Reshaping a minibinder against a bacterial death domain-containing protein

The target is a death domain-containing protein from Betaproteobacteria, and the sequence used here may be just one domain of it.

Target sequence: MNQLILDDKTIRKSLIKRLSQQSPAPKALLEELRVHNGNAIADVVTVHSAAHCYEIKGETDSIYRILRQSRYFDLVFERITLVTVARHTDNALRLAPPHWGIMVAKQRSEEISISHVRAASLSPLFDKRLALLTLWKSEMVEVAGDSTIEKPEKLNRSELSDILASMLSKDSVNKSIGEKLKSRNS

The starting design is a helical minibinder of 63 residues: MFDLFDNFDKDPLIAVVVVYWYYVREGGNDKEKFKEFLVKKRGVSPSLVDKAIKRYERIYLDR

Here is the predicted structure of the unmutated complex.
């Protein structure tokens, strides 16, 4: 097998190493995060003050799938970055939403380097309620425990997300989501 | 709803470019109808919409 093919798995390993070595390091790093009530799965998510989704498209992937994914990711993440390969860069620039970051992975000897083509901007479509649905019900109940919501455990996920989104600022929502995601894996 | 557009206010030009990107992707082809919607429904300045559409064209159509 040709070891020069940069597939999703190989890029993911290098990406996670790079993201873990950031200064400051993310407070949470998750893989395969289900969002939008299970309608989409984010490859890699980091949290500093808010969630940043990294979507990977390797040598054998179709860049065009980002067109369907953008609809879900733009609603639930503050930032989204496409991580791809050199031969997809022109298509990435042509196809990705303008606020998506773009990073390119290249094989350098036995190592993979990842560099920015452009930085991510904040998603103008970010939606507090849909972002909160990333959390399990038990996590939203814990978030509600810091508020005036009466008997939050008796509400369903849809009701909790609606009420929390109406009561909390965007910064508070992002902080709460980050704390719960940190608790899942660290 | 404008107090919920915190990310919009941080870079209004890119925000309108993104909305136009979605409009075009979903089959939209009427710049004036798009502009009227943004001005009327979101209170966006007409000149900002014009600039955003031009920016979109430079990014995606001018090769």
């Amino acid at each position: 097998m040709n070891q020069l093919i940069l597939d999703d798995k190989t890029i993911r390993k290098s990406l996670i190493k790079r993201l873990s070595q950031q200064s400051p390091a993310p407070k949470a790093l998750l893989e395969e995060l289900r969002v939008h009530n299970g309608n989409a799965i984010a490859d890699v998510v980091t949290v500093h003050s808010a969630a940043h989704c990294y979507e990977i498209k390797g040598e054998t992937d179709s860049i065009y799938r980002i067109l369907r994914q953008s609809r879900y990711f733009d609603l639930v993440f503050e930032r989204i970055t496409l991580v791809t390969v050199a031969r997809h860069t022109d298509n990435a620039l042509r196809l990705a939403p303008p606020h998506w970051g773009i990073m390119v992975a290249k094989q350098r000897s036995e190592e993979i380097s990842i560099s920015h083509v452009r930085a991510a901007s904040l998603s103008p479509l970010f939606d507090k309620r849909l972002a909160l649905l990333t959390l399990w019900k038990s996590e939203m109940v814990e978030v509600a425990g810091d508020s005036t919501i009466e008997k939050p455990e008796k509400l369903n996920r849809s009701e909790l997300s609606d009420i929390l989104a109406s009561m909390l600022s965007k910064d508070s929502v992002n902080k709460s989501i980050g704390e719960k995601l940190k608790s899942r894996n660290s | 709803m404008f107090d919920l557009f915190d990310n919009f206010d941080k870079d209004p030009l890119i925000a309108v470019v993104v909305v136009y990107w979605y409009y075009v992707r979903e089959g939209g082809n009427d710049k004036e109808k798009f502009k009227e919607f943004l001005v009327k429904k979101r209170g966006v300045s007409p000149s900002l919409v014009d600039k955003a559409i031009k920016r979109y064209e430079r990014i995606y159509l001018d090769r």

The site on the target combines helices and loops. One helical stretch presents Leu67, Ser70, Arg71, Asp74 and Leu75. Another carries Leu93 to Leu95 and runs into a loop of Ala96, Pro97, Pro98 and His99, while a second loop spans Ser121 to Phe126. Every target residue discussed here is numbered above 63, so lower numbers always belong to the binder.

All structures and binding changes below are computed predictions, not measurements. Each variant is made from, and compared with, the best design so far, called the parent sequence.

The first variant is Arg25Gln, in the binder's first helix. Arg25 lies against the target's Leu67 and hydrogen bonds to its backbone and to Ser70, although it also sits near the like-charged Arg71. With Arg25Gln in place, the binder is predicted to underperform the parent sequence. Glutamine only grazes Leu67 and makes neither hydrogen bond. Arginine's reach seems to be worth more than relief from charge repulsion.

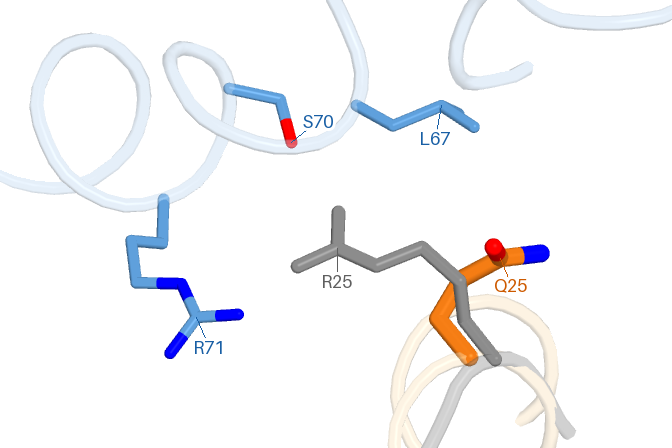
Arg25Gln near the target's Leu67, Ser70 and Arg71, with the old side chain in gray, the new one in orange and target residues in blue. Each close-up shows one of several predicted models, with close polar atoms joined by dashes; only those that persist from model to model count as bonds in the text.

Next comes Lys10His+Ile14Lys+Ala15Met+Tyr60Glu. Lys10 touches the target's Leu122, Ile14 touches Pro98 and Ala15 touches Pro124, while Tyr60, in the third helix, rests on Arg94 and hydrogen bonds to the Ala96 backbone. This combination is predicted to bind far more loosely, and the model cannot place it reliably. Putting charges at two largely nonpolar contacts may be responsible, but no single substitution can be blamed.

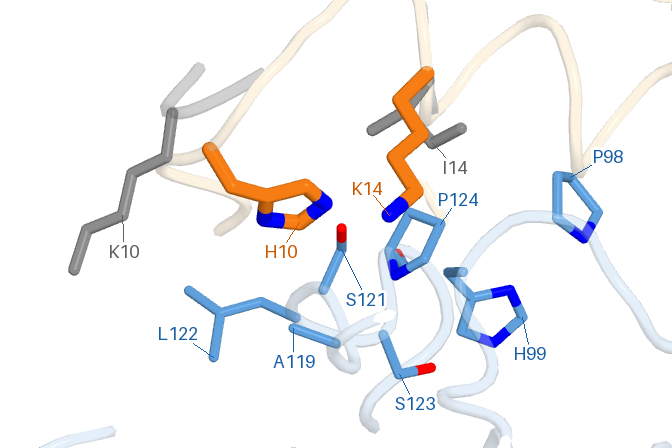
Ile14Lys and Lys10His, laid onto the earlier design's pose, near the target's Pro98, His99, Leu122 and Pro124.

Asp6Asn changes a residue in the binder's N-terminal loop that only brushes the target's Lys170. It appears to have essentially no effect on predicted binding. Asn6 meets Phe126 and hydrogen bonds to its backbone, while elsewhere Arg25 loses its bond to Ser70. The gain and loss may cancel.

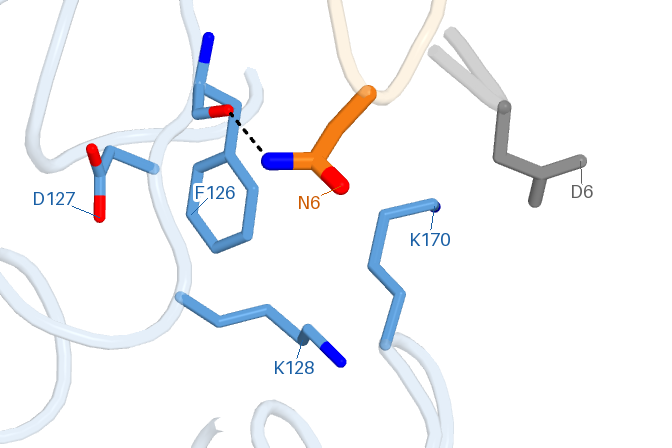
Asp6Asn, with the old binder laid onto the new pose, near the target's Phe126, Asp127, Lys128 and Lys170.

Val17Phe+Val18Ala+Arg25Lys+Arg63His alters two valines in the first helix, along with Arg25 and the terminal Arg63. Both valines touch the target's Pro98, Val18 also reaches His99 and Pro124, and Arg63 has no steady partner. Relative to the parent sequence, this variant is expected to bind far worse, and its placement is uncertain. Enlarging one valine while shrinking its neighbor could spoil the fit around Pro98, though the change at position 25 may contribute.

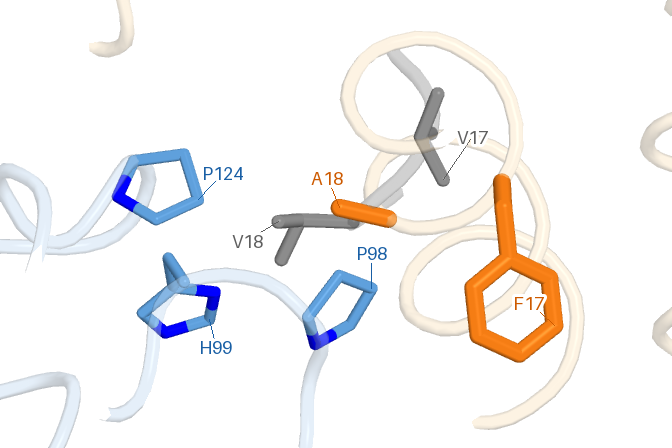
Val18Ala and Val17Phe near the target's Pro98, His99 and Pro124.

In Asn7Lys+Val18Ile+Glu26Asn+Tyr60Arg, Val18 and Tyr60 change alongside two polar residues. Asn7 hydrogen bonds to the target's Glu78, Lys170 and Ser123 backbone, and Glu26 forms a salt bridge with Arg71. The variant is predicted to be a much weaker binder than its parent, with no dependable binding mode. It removes the salt bridge's acid and adds positive charge near Lys170 and Arg94, any of which could be costly.

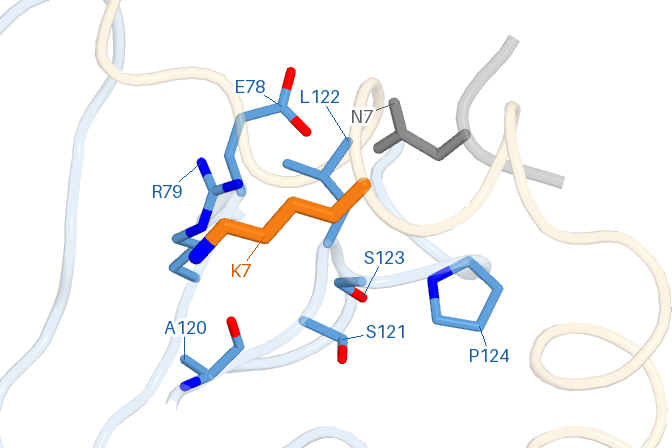
Asn7Lys, laid onto the earlier design's pose, near the target's Glu78, Leu122, Ser123 and Pro124.

Lys10Trp+Val18Leu+Arg25Ser+Glu26Tyr replaces the residues facing the target's Leu122, the Pro98 and Pro124 patch, Leu67 and Arg71, respectively. With these in place, the binder falls far short of the parent sequence in the prediction, and no reliable complex emerges. Serine probably cannot span the distance that Arg25 covers, and tyrosine cannot form a salt bridge, but their effects are not separated from the others.

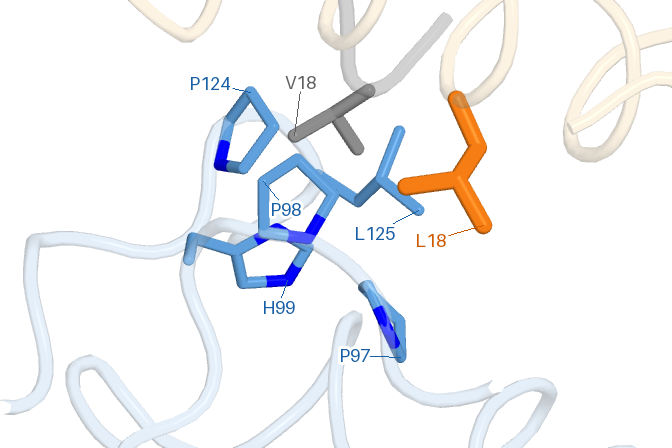
Val18Leu near the target's Pro98, His99, Pro124 and Leu125.

Tyr60Gln changes only the tyrosine that lies against the target's Arg94 and bonds to the Ala96 backbone. The modelled result is looser binding. Gln60 finds no lasting partner, and Ile14, Ala15 and Val17 lose their contacts with the target's prolines. The aromatic ring may therefore help seat the first helix as well as supplying contacts of its own.

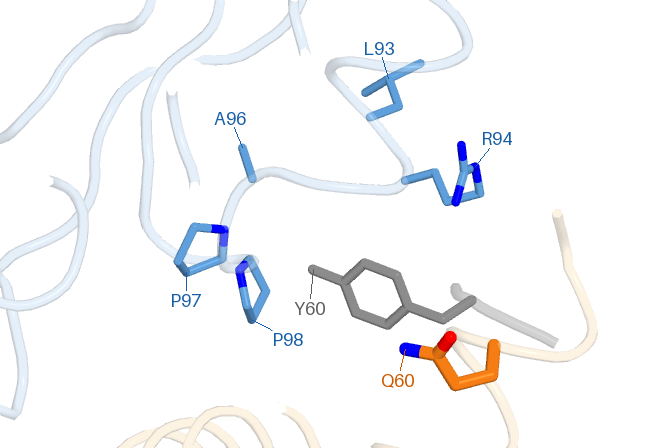
Tyr60Gln near the target's Arg94, Ala96 and Pro98.

Ile14Pro changes a first-helix residue that sits against the target's Pro98. It appears to impair predicted binding severely. Pro14 makes no steady contact with the target, and Tyr22 no longer nestles against Ser70. Proline lacks isoleucine's projecting hydrocarbon branch and has no backbone NH, so it may both uncover Pro98 and disturb the helix.

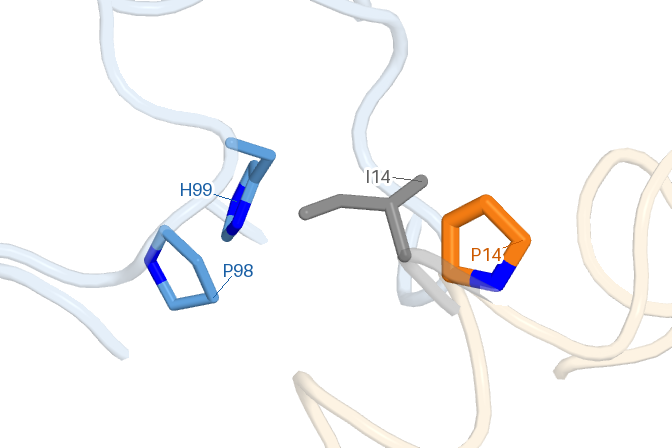
Ile14Pro near the target's Pro98 and His99.

Leu4Glu+Arg25Tyr+Glu26Gly+Arg63Met changes two residues without steady target contacts, Leu4 and Arg63, and the pair that engages the target's Leu67, Ser70 and Arg71. Relative to the parent sequence, it is computed to bind far worse, and the model settles on no clear arrangement. Losing that polar pair is a plausible cause, and glycine also tends to destabilize helices.

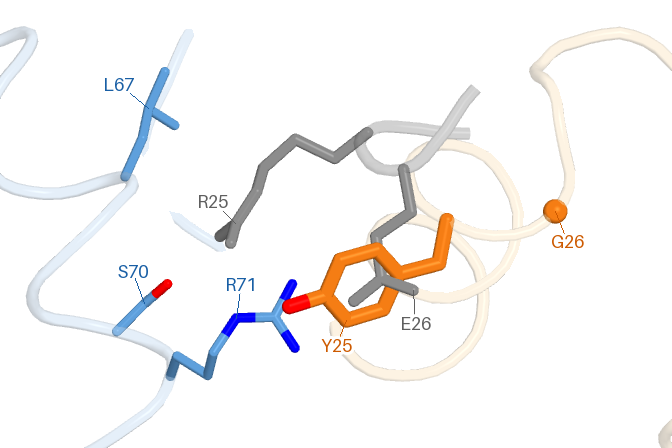
Arg25Tyr and Glu26Gly, laid onto the earlier design's pose, near the target's Leu67, Ser70 and Arg71.

Trp21Tyr exchanges one aromatic residue for another in the first helix, where Trp21 touches the target's Leu67, Ala96, Pro97 and Pro98. The variant is predicted to be the stronger binder, and it becomes the parent sequence. Tyr21 gives up Leu67 but stays against Ala96 and both prolines, and it adds a hydrogen bond to the Leu95 backbone. Tyrosine likely suits this spot because it offers a flat face to the proline rings and a hydroxyl to the main chain.

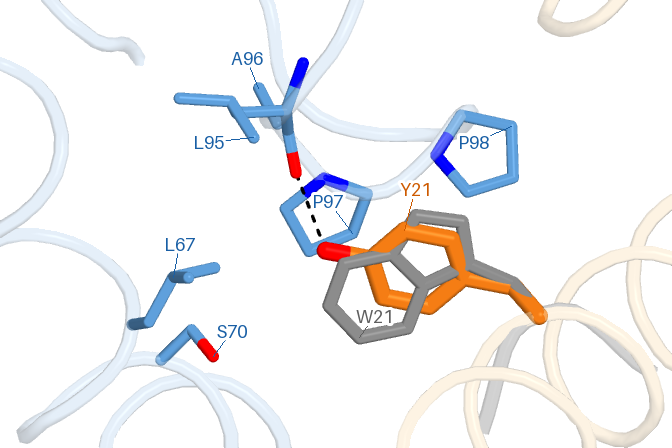
Trp21Tyr near the target's Leu67, Leu95, Ala96, Pro97 and Pro98.

Next door is Tyr22Ala. Tyr22 hydrogen bonds to the target's Ser70, Asp74 and Arg71 backbone, and lies against Arg71, Asp74 and Leu125. With Tyr22Ala in place, the binder is predicted to underperform the parent sequence by a wide margin, and it can no longer be positioned with confidence. A methyl group presumably cannot replace a side chain that links the target's helix to its Leu125 loop.

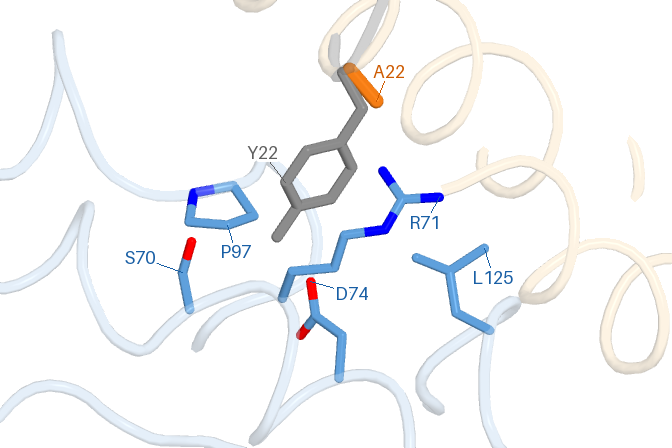
Tyr22Ala, laid onto the earlier design's pose, near the target's Ser70, Arg71, Asp74 and Leu125.

Leu4Arg returns to the N-terminal loop, where Leu4 has no regular contact with the target. This variant is expected to bind more tightly and is carried forward. Arg4 hydrogen bonds to the target's Phe126 backbone and rests against Asp127. The loop's other contacts rearrange too, with Asp6 gaining a main-chain hydrogen bond to Pro124. A long polar side chain may help attach this otherwise loose segment.

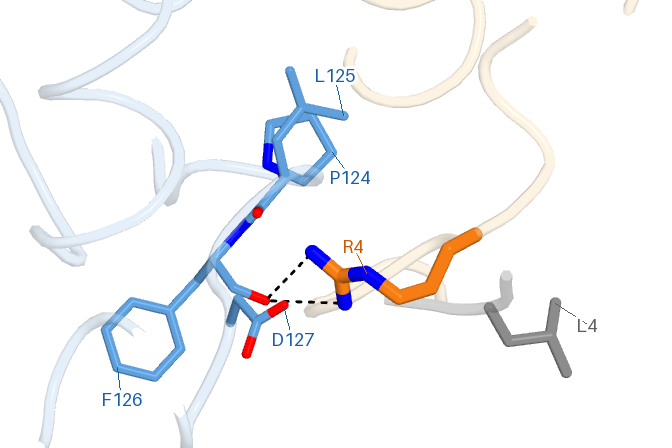
Leu4Arg near the target's Pro124, Leu125, Phe126 and Asp127.

Asp6Glu lengthens an acid that now forms a salt bridge with the target's Lys170, touches Phe126, bonds to Pro124 through its backbone and sits near the like-charged Glu78. It appears to leave predicted binding about the same, so Asp6 stays. Glu6 forms its salt bridge with Lys128 instead and loses the Pro124 bond, which looks like an even trade.

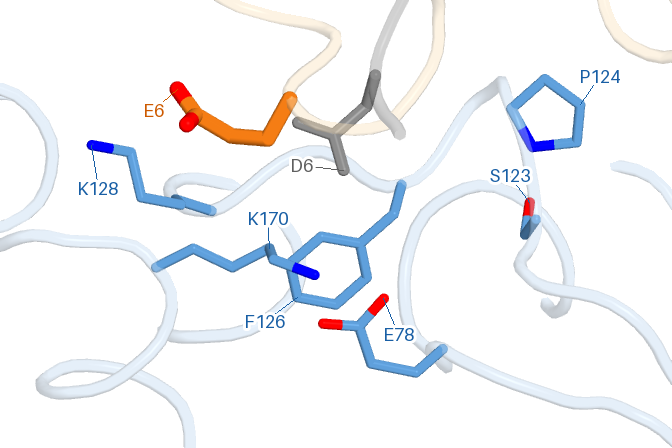
Asp6Glu near the target's Glu78, Pro124, Phe126, Lys128 and Lys170.

Phe2Asn removes a ring that touches the target's Leu125. Relative to the parent sequence, it is predicted to bind about the same and is not kept. Asn2 has no steady target contact, but the binder's Phe5 takes over at Leu125. The loop seems able to cover this leucine in more than one way.

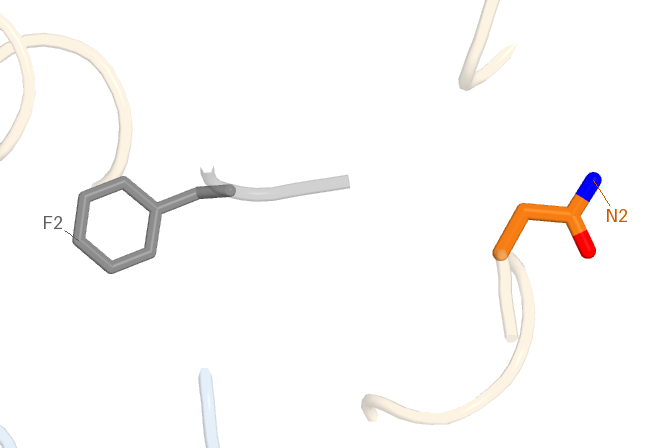
Phe2Asn, with the old binder laid onto the new pose and no target residue close enough to be drawn.

Arg4Leu+Phe5Glu+Asp6Val+Arg25Phe changes three consecutive loop residues and Arg25. In the parent sequence, Arg4 engages the target's Phe126 and Asp127, Phe5 skims Pro124, Asp6 pairs with Lys170, and Arg25 bonds to Leu67 and Ser70. The variant is predicted to be by far the weaker binder. Leu4 touches Arg71, Val6 touches Leu125, Glu5 lands near the like-charged Asp127, and Phe25 meets Leu67 without hydrogen bonding. The outcome fits the earlier single substitutions, which favored arginine at both 4 and 25.

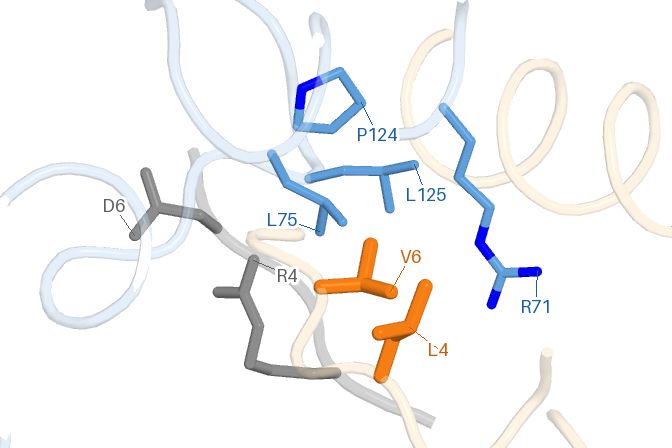
Asp6Val and Arg4Leu, with the old binder laid onto the new pose, near the target's Arg71, Leu75, Pro124 and Leu125.

Asp6Val+Ile14Leu+Arg42Lys+Ile59Met also replaces the acid paired with the target's Lys170. Ile14 touches Pro98 and His99, Arg42 in the second helix has no steady target contact, and Ile59 in the third only grazes Pro98. With these in place, the binder is predicted to outperform the parent sequence, and all four are carried forward. Val6 lies against Leu125, Leu14 keeps isoleucine's contacts, Met59 settles onto Pro98, and Lys42 still has no partner. Asn7 trades Glu78 and Leu122 for a main-chain bond to Pro124. Fuller nonpolar coverage may explain the gain, but no substitution can be credited alone, especially as Asp6Val featured in the previous variant too.

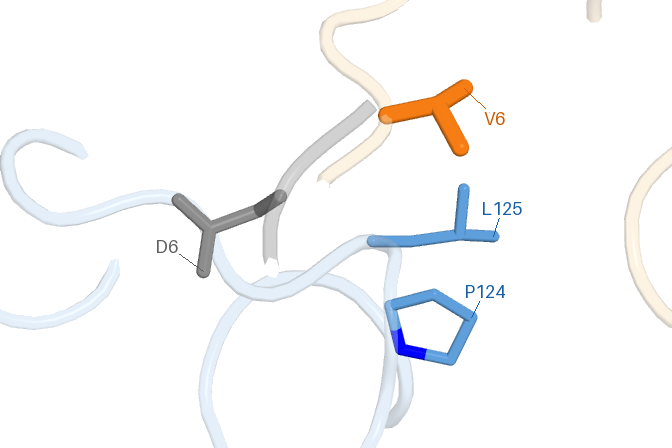
Asp6Val, with the old binder laid onto the new pose, near the target's Pro124 and Leu125.

Tyr21Ile replaces the ring that covers the target's Ala96, Pro97 and Pro98 and bonds to the Leu95 backbone. The prediction is for much looser binding. Ile21 makes only glancing contact with Pro98, the binder shifts, and Val6 and Asn7 lose their hold on Leu125 and Pro124. Since tryptophan and tyrosine both cover the Ala96 to Pro98 stretch, this position seems to need an aromatic ring's size and shape, beyond simple hydrophobicity.

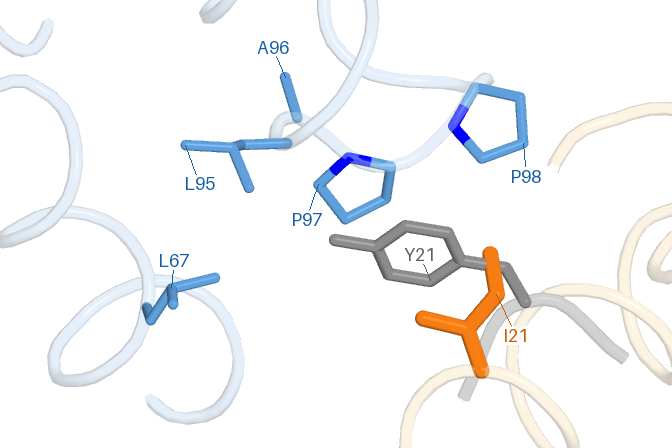
Tyr21Ile near the target's Leu95, Ala96, Pro97 and Pro98.

The best design overall is the starting binder with Leu4Arg+Asp6Val+Ile14Leu+Trp21Tyr+Arg42Lys+Ile59Met. It is predicted to bind far better than the start, and the model is confident in its interface.

Final sequence: MFDRFVNFDKDPLLAVVVVYYYYVREGGNDKEKFKEFLVKKKGVSPSLVDKAIKRYERMYLDR

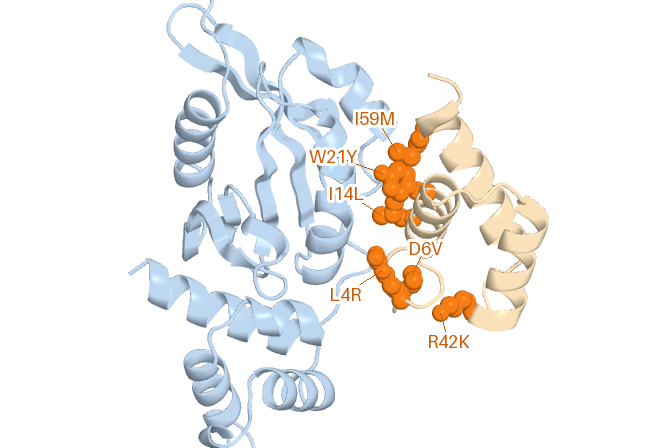
The whole final complex, with the target in pale blue, the binder in pale orange and the side chains that differ from the start as orange spheres.

Against this target, the predictions favor an interface carried by the binder's first helix and supported by its third. Tyrosine is preferred at 21, covering the target's Ala96 to Pro98 and bonding to the Leu95 backbone. Tyr22 links Ser70 and Asp74 with Leu125, Arg25 reaches Leu67 and Ser70, and Tyr60 holds Arg94 and Ala96. Nonpolar side chains at 14, 15, 17, 18 and 59 cover the Pro98 and Pro124 patch, and Glu26 pairs with Arg71, although of these positions only 14 is tested alone.

The N-terminal loop is more forgiving, with room for change at 2 and 6. Arginine is favored over leucine at 4, though its partner varies and is the target's Leu75 in the final model. The predictions argue against proline at 14, against giving up the aromatic rings at 21, 22 or 60, and against shortening Arg25 to glutamine. They also discourage replacing several contacts at once in ways that strip polar bonds or put charge against the target's prolines.